The binder in this study covers a face of the endoribonuclease YbeY where several strands lie beside a helix and a set of loops. Aliphatic and aromatic side chains share this surface with charged ones.

Target sequence: MRRIQAGVFWLWPLTDLSSFELQAQVALQTFLKGPGCLPEMSLVLRNVQRAIPLRRVPLRQRMEIVRSILGVQKFDLGIICVDNKSIQHINRIYREKNFPTDVLSFPFHENLKAGEIPQPDFPDDYNLGDIFLGVEYIFQQCKENEDYYDTLTVTATHGLCHLLGFTHSTEATWQEMFQKEKQVLEELGRRTGLRLQPLSRDLF

Starting nanobody: QVQLVESGGGLVQPGRSLRLSCAASGYTSGFILMAWYRQAPGKQRELVASILDNGSTDYADSVKGRFTISRDNGKNTVYLQMNSLKPEDTAVYYCNVEPPRYWGQGTQVTVSS

The predicted pose of the binder on its target:
Amino acid sequence: MRRIQAGVFWLWPLTDLSSFELQAQVALQTFLKGPGCLPEMSLVLRNVQRAIPLRRVPLRQRMEIVRSILGVQKFDLGIICVDNKSIQHINRIYREKNFPTDVLSFPFHENLKAGEIPQPDFPDDYNLGDIFLGVEYIFQQCKENEDYYDTLTVTATHGLCHLLGFTHSTEATWQEMFQKEKQVLEELGRRTGLRLQPLSRDLF
Amino acid sequence: QVQLVESGGGLVQPGRSLRLSCAASGYTSGFILMAWYRQAPGKQRELVASILDNGSTDYADSVKGRFTISRDNGKNTVYLQMNSLKPEDTAVYYCNVEPPRYWGQGTQVTVSS
Repeated sequence: MRRIQAGVFWLWPLTDLSSFELQAQVALQTFLKGPGCLPEMSLVLRNVQRAIPLRRVPLRQRMEIVRSILGVQKFDLGIICVDNKSIQHINRIYREKNFPTDVLSFPFHENLKAGEIPQPDFPDDYNLGDIFLGVEYIFQQCKENEDYYDTLTVTATHGLCHLLGFTHSTEATWQEMFQKEKQVLEELGRRTGLRLQPLSRDLF
Repeated sequence: QVQLVESGGGLVQPGRSLRLSCAASGYTSGFILMAWYRQAPGKQRELVASILDNGSTDYADSVKGRFTISRDNGKNTVYLQMNSLKPEDTAVYYCNVEPPRYWGQGTQVTVSS
């Protein structure tokens, strides 16, 4: 377990704040910590591949809603979009599997119970970790009757659930994860008009 | 206690070059992704360049052909060679690494006559 020692105050409770109150709290936090101590507390979505065209705005908008549904908006989150070569490389090094895959998750908080929201002691630990999203792999696997950005959203949501301690290695943990994914995707659909199915439906 | 230390910033004339470096300490595992971001006054922080541990790179359109990102995995250090600097490149440059995600404190680059 890694600990990062930095500032000593909390952004509490961010998910219940109005836009003005959130702006005021961020401004106070910046004042107390100085300019370099408070990176943008947000979803950082990066595209580090050129194998397929990727528009970041649709995915970002949907994943911001997913973060809101899960109540984790105050945590930093990285989604890094990679091609087959890169995700295969990462999979080989960290999972000892030499093939591309749809998603790899690297939790910041490694000992969460499924669905547990971390309560870190330090502001710098308000970080869920990183999701490497195999956007080329997903494109190649996407069926003709499936929307690509819907599939990206479902896959990234699956990765985010892993960052929150969900697994699918047993029938019991699978069912717990499936129910959570279904809950989140149904609420996302209610807010956006989309029809989404959980990724873990077929994993056990 | 990860510490990212940026260096190499400063004041330079247009058309000149700077080389930024950022060393990570307090962490024994390597990082998959290292990157440079920049933030000009009144603007949002933007990605400048990123590099994976296998050497794959990506650049913002505004810096392609002028900036080169590189890394030394043995030293946990990332570099940004900035050539043909323009006044528009004036910003605080931030080092970023992940996973886990960490940020440096930033180094000022000012391109001015």

Nothing here is measured in the lab: every structure and every outcome is computed. Residues are numbered sequentially along each chain, not by an antibody scheme, and the CDRs are the nanobody's binding loops. Each round mutates the best design so far and is compared with it.

Q: In round 1, the binder takes Leu33Asp in CDR1 and Glu98Tyr in CDR3. What happens?

A: The pair is predicted to be strongly deleterious. Leu33 originally rests against the target's Arg46 and Ile80. Glu98 forms a salt bridge with Arg46 and touches Ile80 and the like-charged Asp130. The variant has no reliable pose, so its contacts are unknown. A charge against Ile80 or a bulky ring at position 98 could be responsible, but this round cannot separate them.

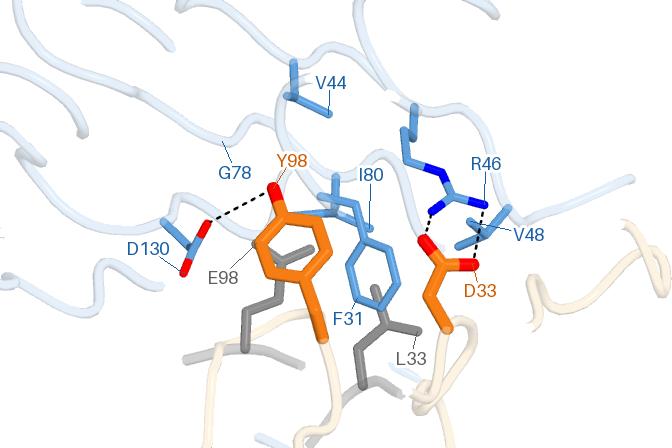
Leu33Asp and Glu98Tyr near the target's Arg46, Ile80 and Asp130, with old side chains gray, new ones orange and target residues blue. Only one of the repeated predictions is pictured each time, with dashes for its possible hydrogen bonds; the text follows the consensus of the predictions, so the two can differ.

Q: What does Asn54Gln, in CDR2, do in round 2?

A: It is predicted to be neutral and is not kept. Both amides lie against His89 on the target's helix, so the extra methylene finds no new partner. The pose shifts, and the binder's Pro99 and Pro100 lose touch with the target's Asp130 and Phe108 respectively.

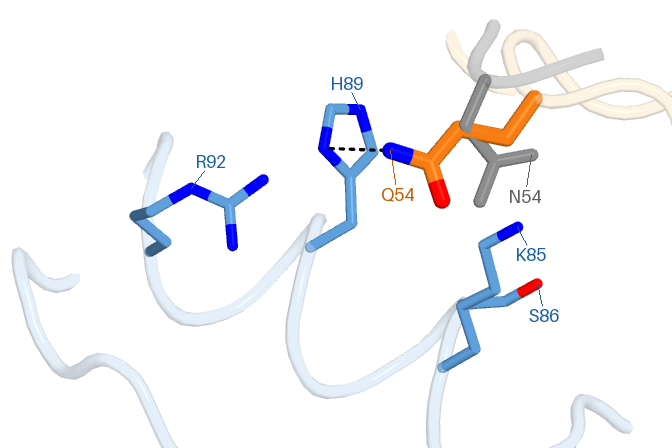
Asn54Gln beside the target's Ser86, His89 and Arg92.

Q: Round 3 tries Tyr59Glu, also in CDR2. How does it fare?

A: Predicted affinity is essentially unchanged, so Tyr59 stays. The tyrosine only grazes the target's Arg50. A glutamate could in principle pair with that arginine, but in the shifted pose it makes no lasting contact with the target.

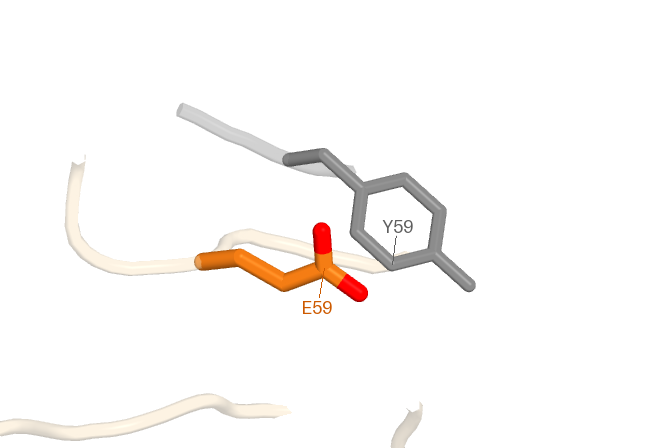
Tyr59Glu, with no target residue close enough to be drawn.

Q: What follows from Gly30Glu, in CDR1, in round 4?

A: The modelled interaction gets weaker. Gly30 just brushes the target's Tyr94, and the variant cannot be placed with confidence. So light a contact does not explain the loss. The loop may need the flexibility or small size of glycine.

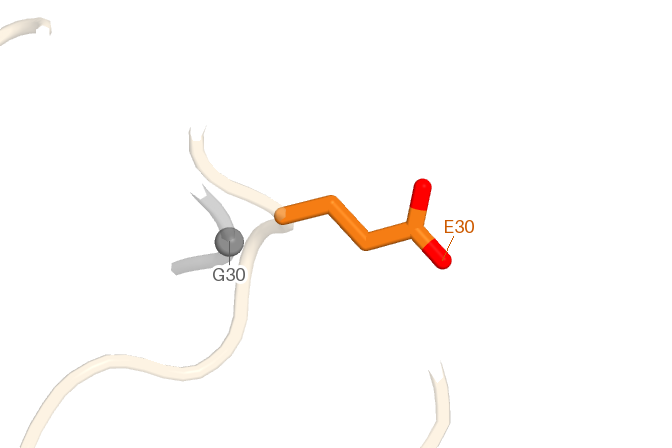
Gly30Glu, shown without target residues because none lies near enough.

Q: Round 5 makes Leu52Tyr in CDR2. What is the result?

A: The calculation strongly disfavors it. Leu52 makes only glancing contact with the target's Ser86, and no dependable pose emerges with tyrosine. A rigid aromatic ring may not fit where the leucine does.

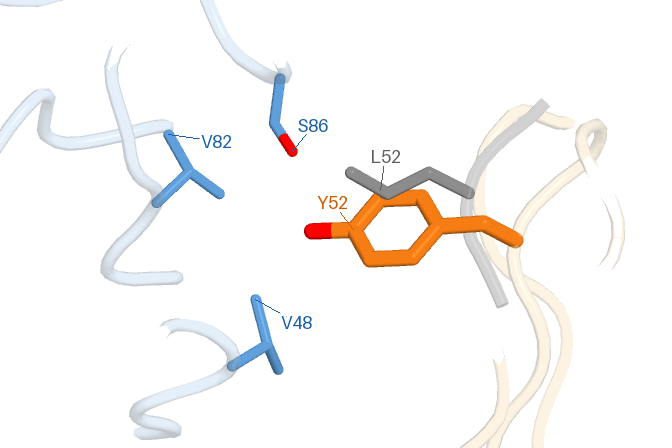
Leu52Tyr near the target's Val48, Val82 and Ser86.

Q: Round 6 combines Asp58Ile in CDR2 with Tyr102Trp in CDR3. What is the effect?

A: The modelled interaction stays about as strong, and neither mutation is kept. Asp58 touches the target's Val48 and forms a salt bridge with its Arg50, whereas isoleucine simply packs against both. Tyr102 hardly reaches the target's Phe108, while the larger tryptophan lies against Phe108 and Asp124. The pose moves, adding a backbone hydrogen bond between the binder's Tyr59 and the target's Arg50. The new contacts may offset the lost charge pair.

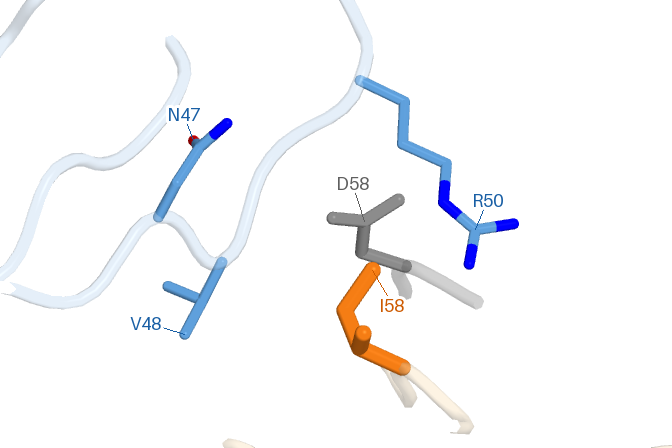
Asp58Ile beside the target's Asn47, Val48 and Arg50.

Q: How do Leu52Met in CDR2 and Pro99Asn in CDR3 fare together in round 7?

A: Predicted affinity decreases. Leu52 skims the target's Ser86, while Pro99 nestles against Phe106, Asp130 and Phe132. The variant's position on the target is uncertain. Replacing a rigid, nonpolar proline with a polar amide beside aromatic rings is a plausible cost, though the methionine may also contribute.

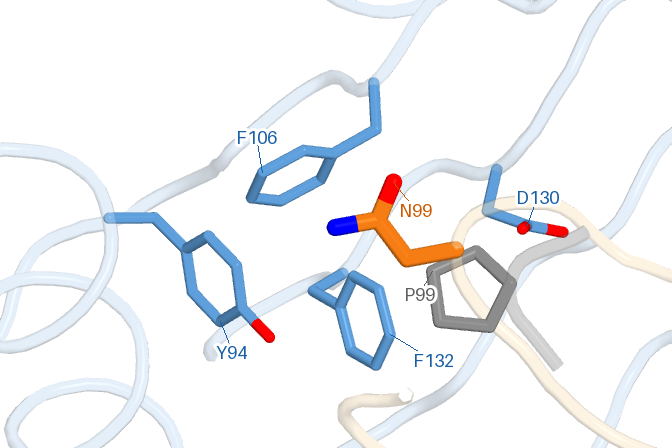
Pro99Asn among the target's Tyr94, Phe106, Asp130 and Phe132.

Q: In round 8, CDR3 takes Pro100Thr. What happens?

A: The calculation shows no real preference, so proline stays. Pro100 contacts the target's Phe108. Threonine keeps that contact, adds Phe106 and Gly129, and makes a backbone hydrogen bond with Asn127. As the pose shifts, the binder's Ser29 and Gly30 engage the target's Tyr94, and its Asn54 hydrogen-bonds to Ser86. However, Pro99 pulls away from the target's Asp130 and Phe132, so gains and losses may cancel.

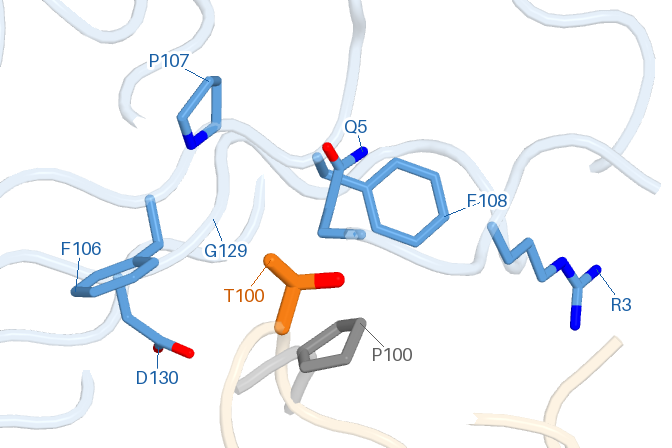
Pro100Thr near the target's Phe106, Phe108, Gly129 and Asp130.

Q: Round 9 tries Glu98Ser in CDR3. What does it do?

A: It is predicted to be beneficial, and this variant becomes the best design so far. Serine gives up the salt bridge to the target's Arg46 and only lightly touches Ile80, Asp130 and Phe132. The binder's Asn54 also leaves His89. The likely gain is relief from holding a long, negative side chain against both the greasy Ile80 and the negative Asp130. A salt bridge may not repay such surroundings.

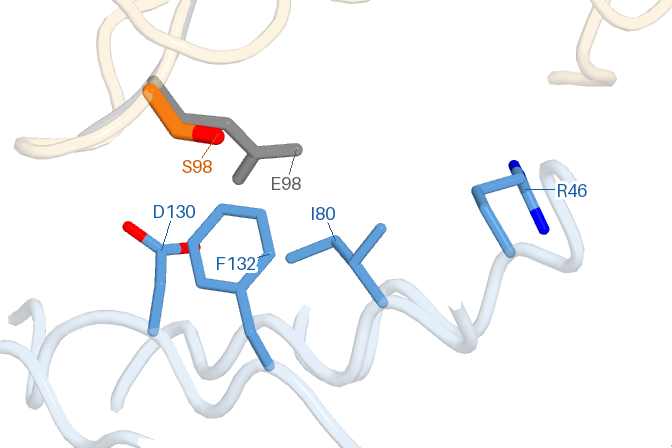
Glu98Ser among the target's Arg46, Ile80, Asp130 and Phe132.

Q: With Ser98 in place, what does Leu52Ile do in round 10?

A: The calculation disfavors it, and leucine remains. In this design Leu52 sits against the target's Val48, as does isoleucine. Elsewhere, the binder's Ser98 gains a hydrogen bond to Asp130 and its Ile32 loses Phe106. These contacts do not clearly explain the decline. Together with the tyrosine result, it suggests that position 52 is sensitive to side-chain shape.

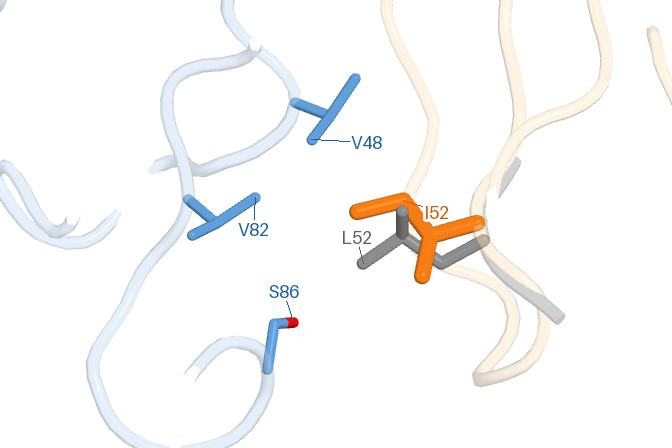
Leu52Ile beside the target's Val48, Val82 and Ser86.

Q: Round 11 pairs Asp53Asn in CDR2 with Tyr102Phe in CDR3. What is the outcome?

A: The pair is predicted to be neutral and is not carried forward. Asp53 hydrogen-bonds to the target's His89, while asparagine merely brushes His89 and Ile93. Tyr102 now rests on the target's Phe108, but phenylalanine holds no consistent contact. Neither interaction appears essential in this design.

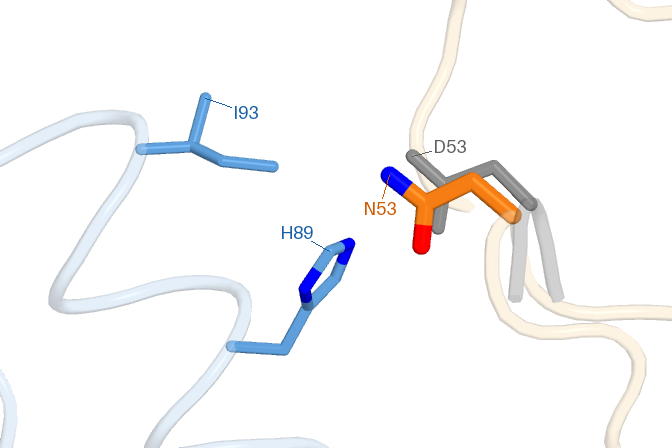
Asp53Asn next to the target's His89 and Ile93.

Q: What comes of Ser98Tyr in round 12?

A: Predicted affinity decreases sharply. Serine sits lightly among the target's Ile80, Asp130 and Phe132, and the tyrosine variant finds no trustworthy pose. The space is probably too tight for the ring. Tyrosine here could therefore account for round 1, although that does not show Leu33Asp to be harmless.

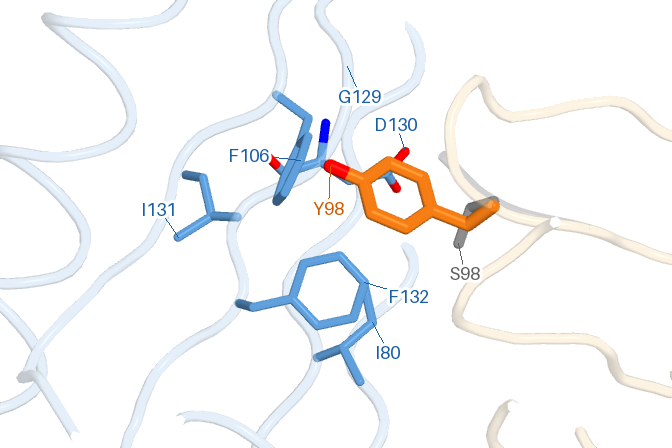
Ser98Tyr, laid onto the earlier design's pose, among the target's Ile80, Phe106, Asp130 and Phe132.

Q: Round 13 introduces Leu33Phe in CDR1 and Pro99Arg in CDR3. How does the design respond?

A: The modelled interaction gets much weaker. Leu33 lies on the target's Ile80 and Pro99 on its Phe106 and Phe132, and the variant has no well-defined pose. Both replacements are larger, and arginine brings a charge to an aromatic patch. Either or both could disturb the fit.

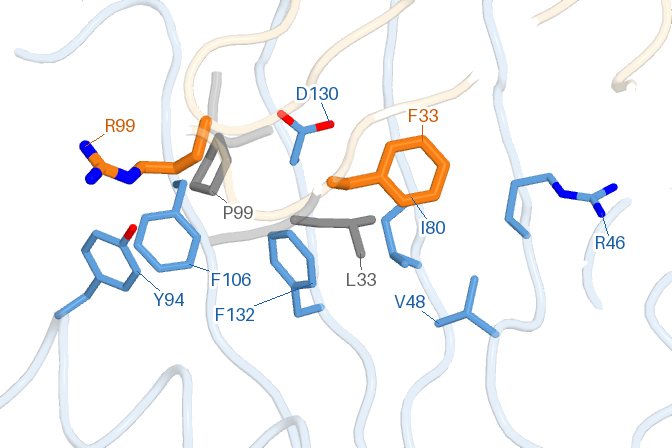
Leu33Phe and Pro99Arg near the target's Arg46, Ile80, Phe106 and Phe132.

Q: In round 14, the mutation is Pro100Val. What happens?

A: The calculation favors it, and Val100 joins Ser98 in the best design so far. Valine keeps proline's contact with the target's Phe108 and adds a backbone hydrogen bond to Asp130. The pose adjusts, and the binder's Ile32 leaves Phe106. Hydrogen bonds form from the binder's Gly30 backbone to Tyr94, from its Ser50 to Arg46 and from its Ser98 to Asp130.

Replacing proline frees a backbone NH, but threonine does that too and was neutral. Valine's nonpolar side chain may suit Phe108 better. The comparison is imperfect, because threonine was tested alongside Glu98.

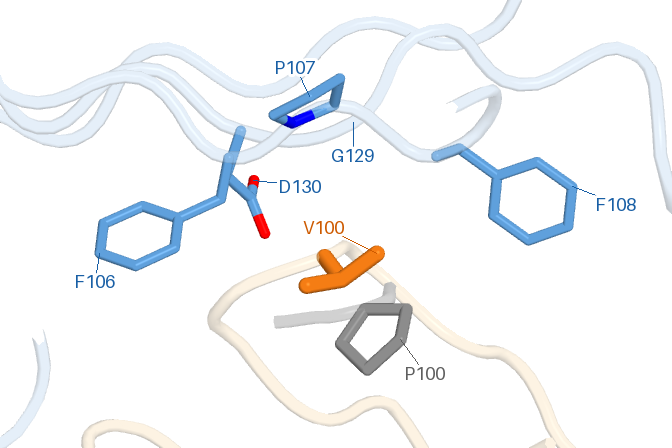
Pro100Val beside the target's Phe106, Phe108, Gly129 and Asp130.

Q: What is the effect of Ser98His in round 15?

A: It is predicted to be deleterious, so serine stays. Histidine keeps the hydrogen bond to the target's Asp130 and also presses against that residue. The pose shifts: the binder's framework residues Tyr37 and Arg45 meet the target's Met41, while its Arg101 loses Gly78. As with glutamate and tyrosine, a side chain larger than serine seems to fit less well.

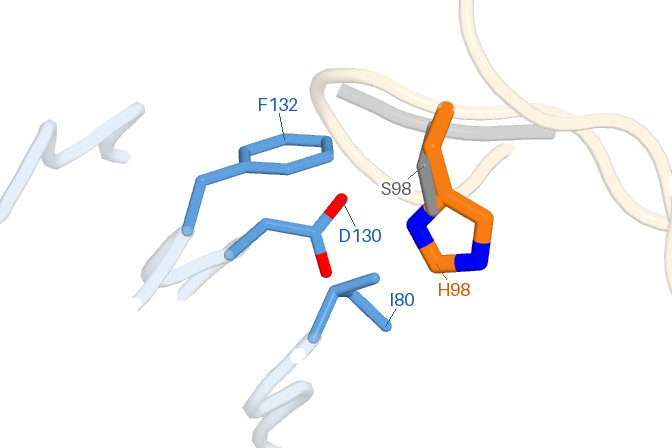
Ser98His among the target's Ile80, Asp130 and Phe132.

Q: Round 16 brings Ile32Phe in CDR1 and Ser50Trp in CDR2. What is the result?

A: Predicted affinity increases greatly, and both mutations are kept. Ile32 touches the target's Ile90, Tyr94 and Phe132. Phenylalanine gives up Tyr94, keeps Ile90 and Phe132, and reaches Val48, Val82, Ser86 and His89, apparently filling a hollow between helix and strands. At binder position 50, serine's hydrogen bond to Arg46 gives way to tryptophan packing against Arg46 and Val48. A broad indole ring is a good partner for both arginine and valine. Neither mutation is tested alone, so the credit belongs to the pair.

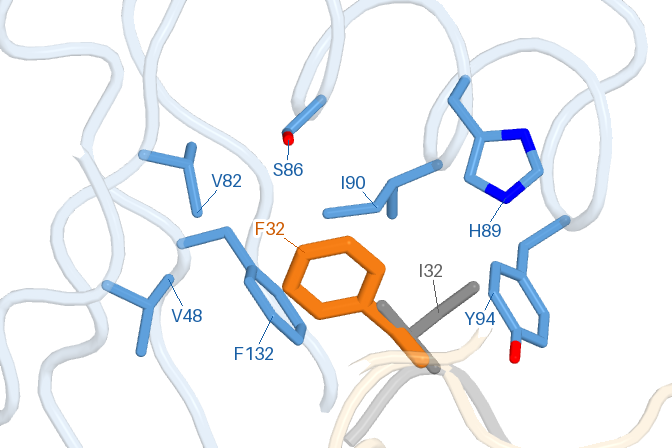
Ile32Phe among the target's Val48, Val82, Ser86, His89, Ile90 and Phe132.

The best design overall carries Ile32Phe, Ser50Trp, Glu98Ser and Pro100Val. Its interface is modelled with confidence, and it is predicted to bind far more strongly than the starting nanobody.

Final sequence: QVQLVESGGGLVQPGRSLRLSCAASGYTSGFFLMAWYRQAPGKQRELVAWILDNGSTDYADSVKGRFTISRDNGKNTVYLQMNSLKPEDTAVYYCNVSPVRYWGQGTQVTVSS

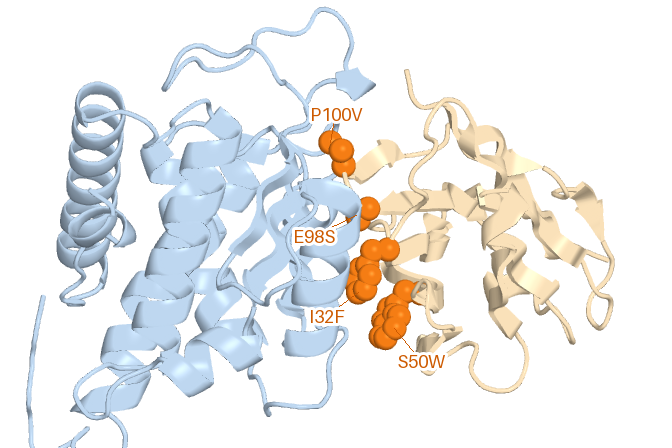
The whole final complex, with the target pale blue, the binder pale orange and the side chains that differ from the start as orange spheres.

For this face of YbeY, the predictions favor nonpolar packing with bulk only where there is room. They favor the aromatic pair of Phe32, which sits among the target's Val48, Val82, Ile90 and Phe132, and Trp50, which covers Arg46 and Val48. In CDR3 they favor a small, uncharged serine at 98 to hydrogen-bond with the target's Asp130, and a compact, nonpolar valine at 100 against Phe106 and Phe108.

The binder's Gly30 by the target's Tyr94 and its Leu52 on Val48 are best retained. So, more tentatively, are Leu33 on Ile80 and Pro99 on the aromatic patch, since these were changed only in pairs. The binder's Arg101 contacts the target's Asp76, Asn127, Asp130 and nearby strand residues, but it was never varied. The changes tried at binder positions 53, 54, 58, 59 and 102 make little predicted difference, whether singly or in pairs.

The predictions argue against acidic or ring-bearing side chains at binder position 98, glutamate at 30, and tyrosine or isoleucine at 52. They also caution against preserving a salt bridge to the target's Arg46 when it places a negative charge beside Asp130.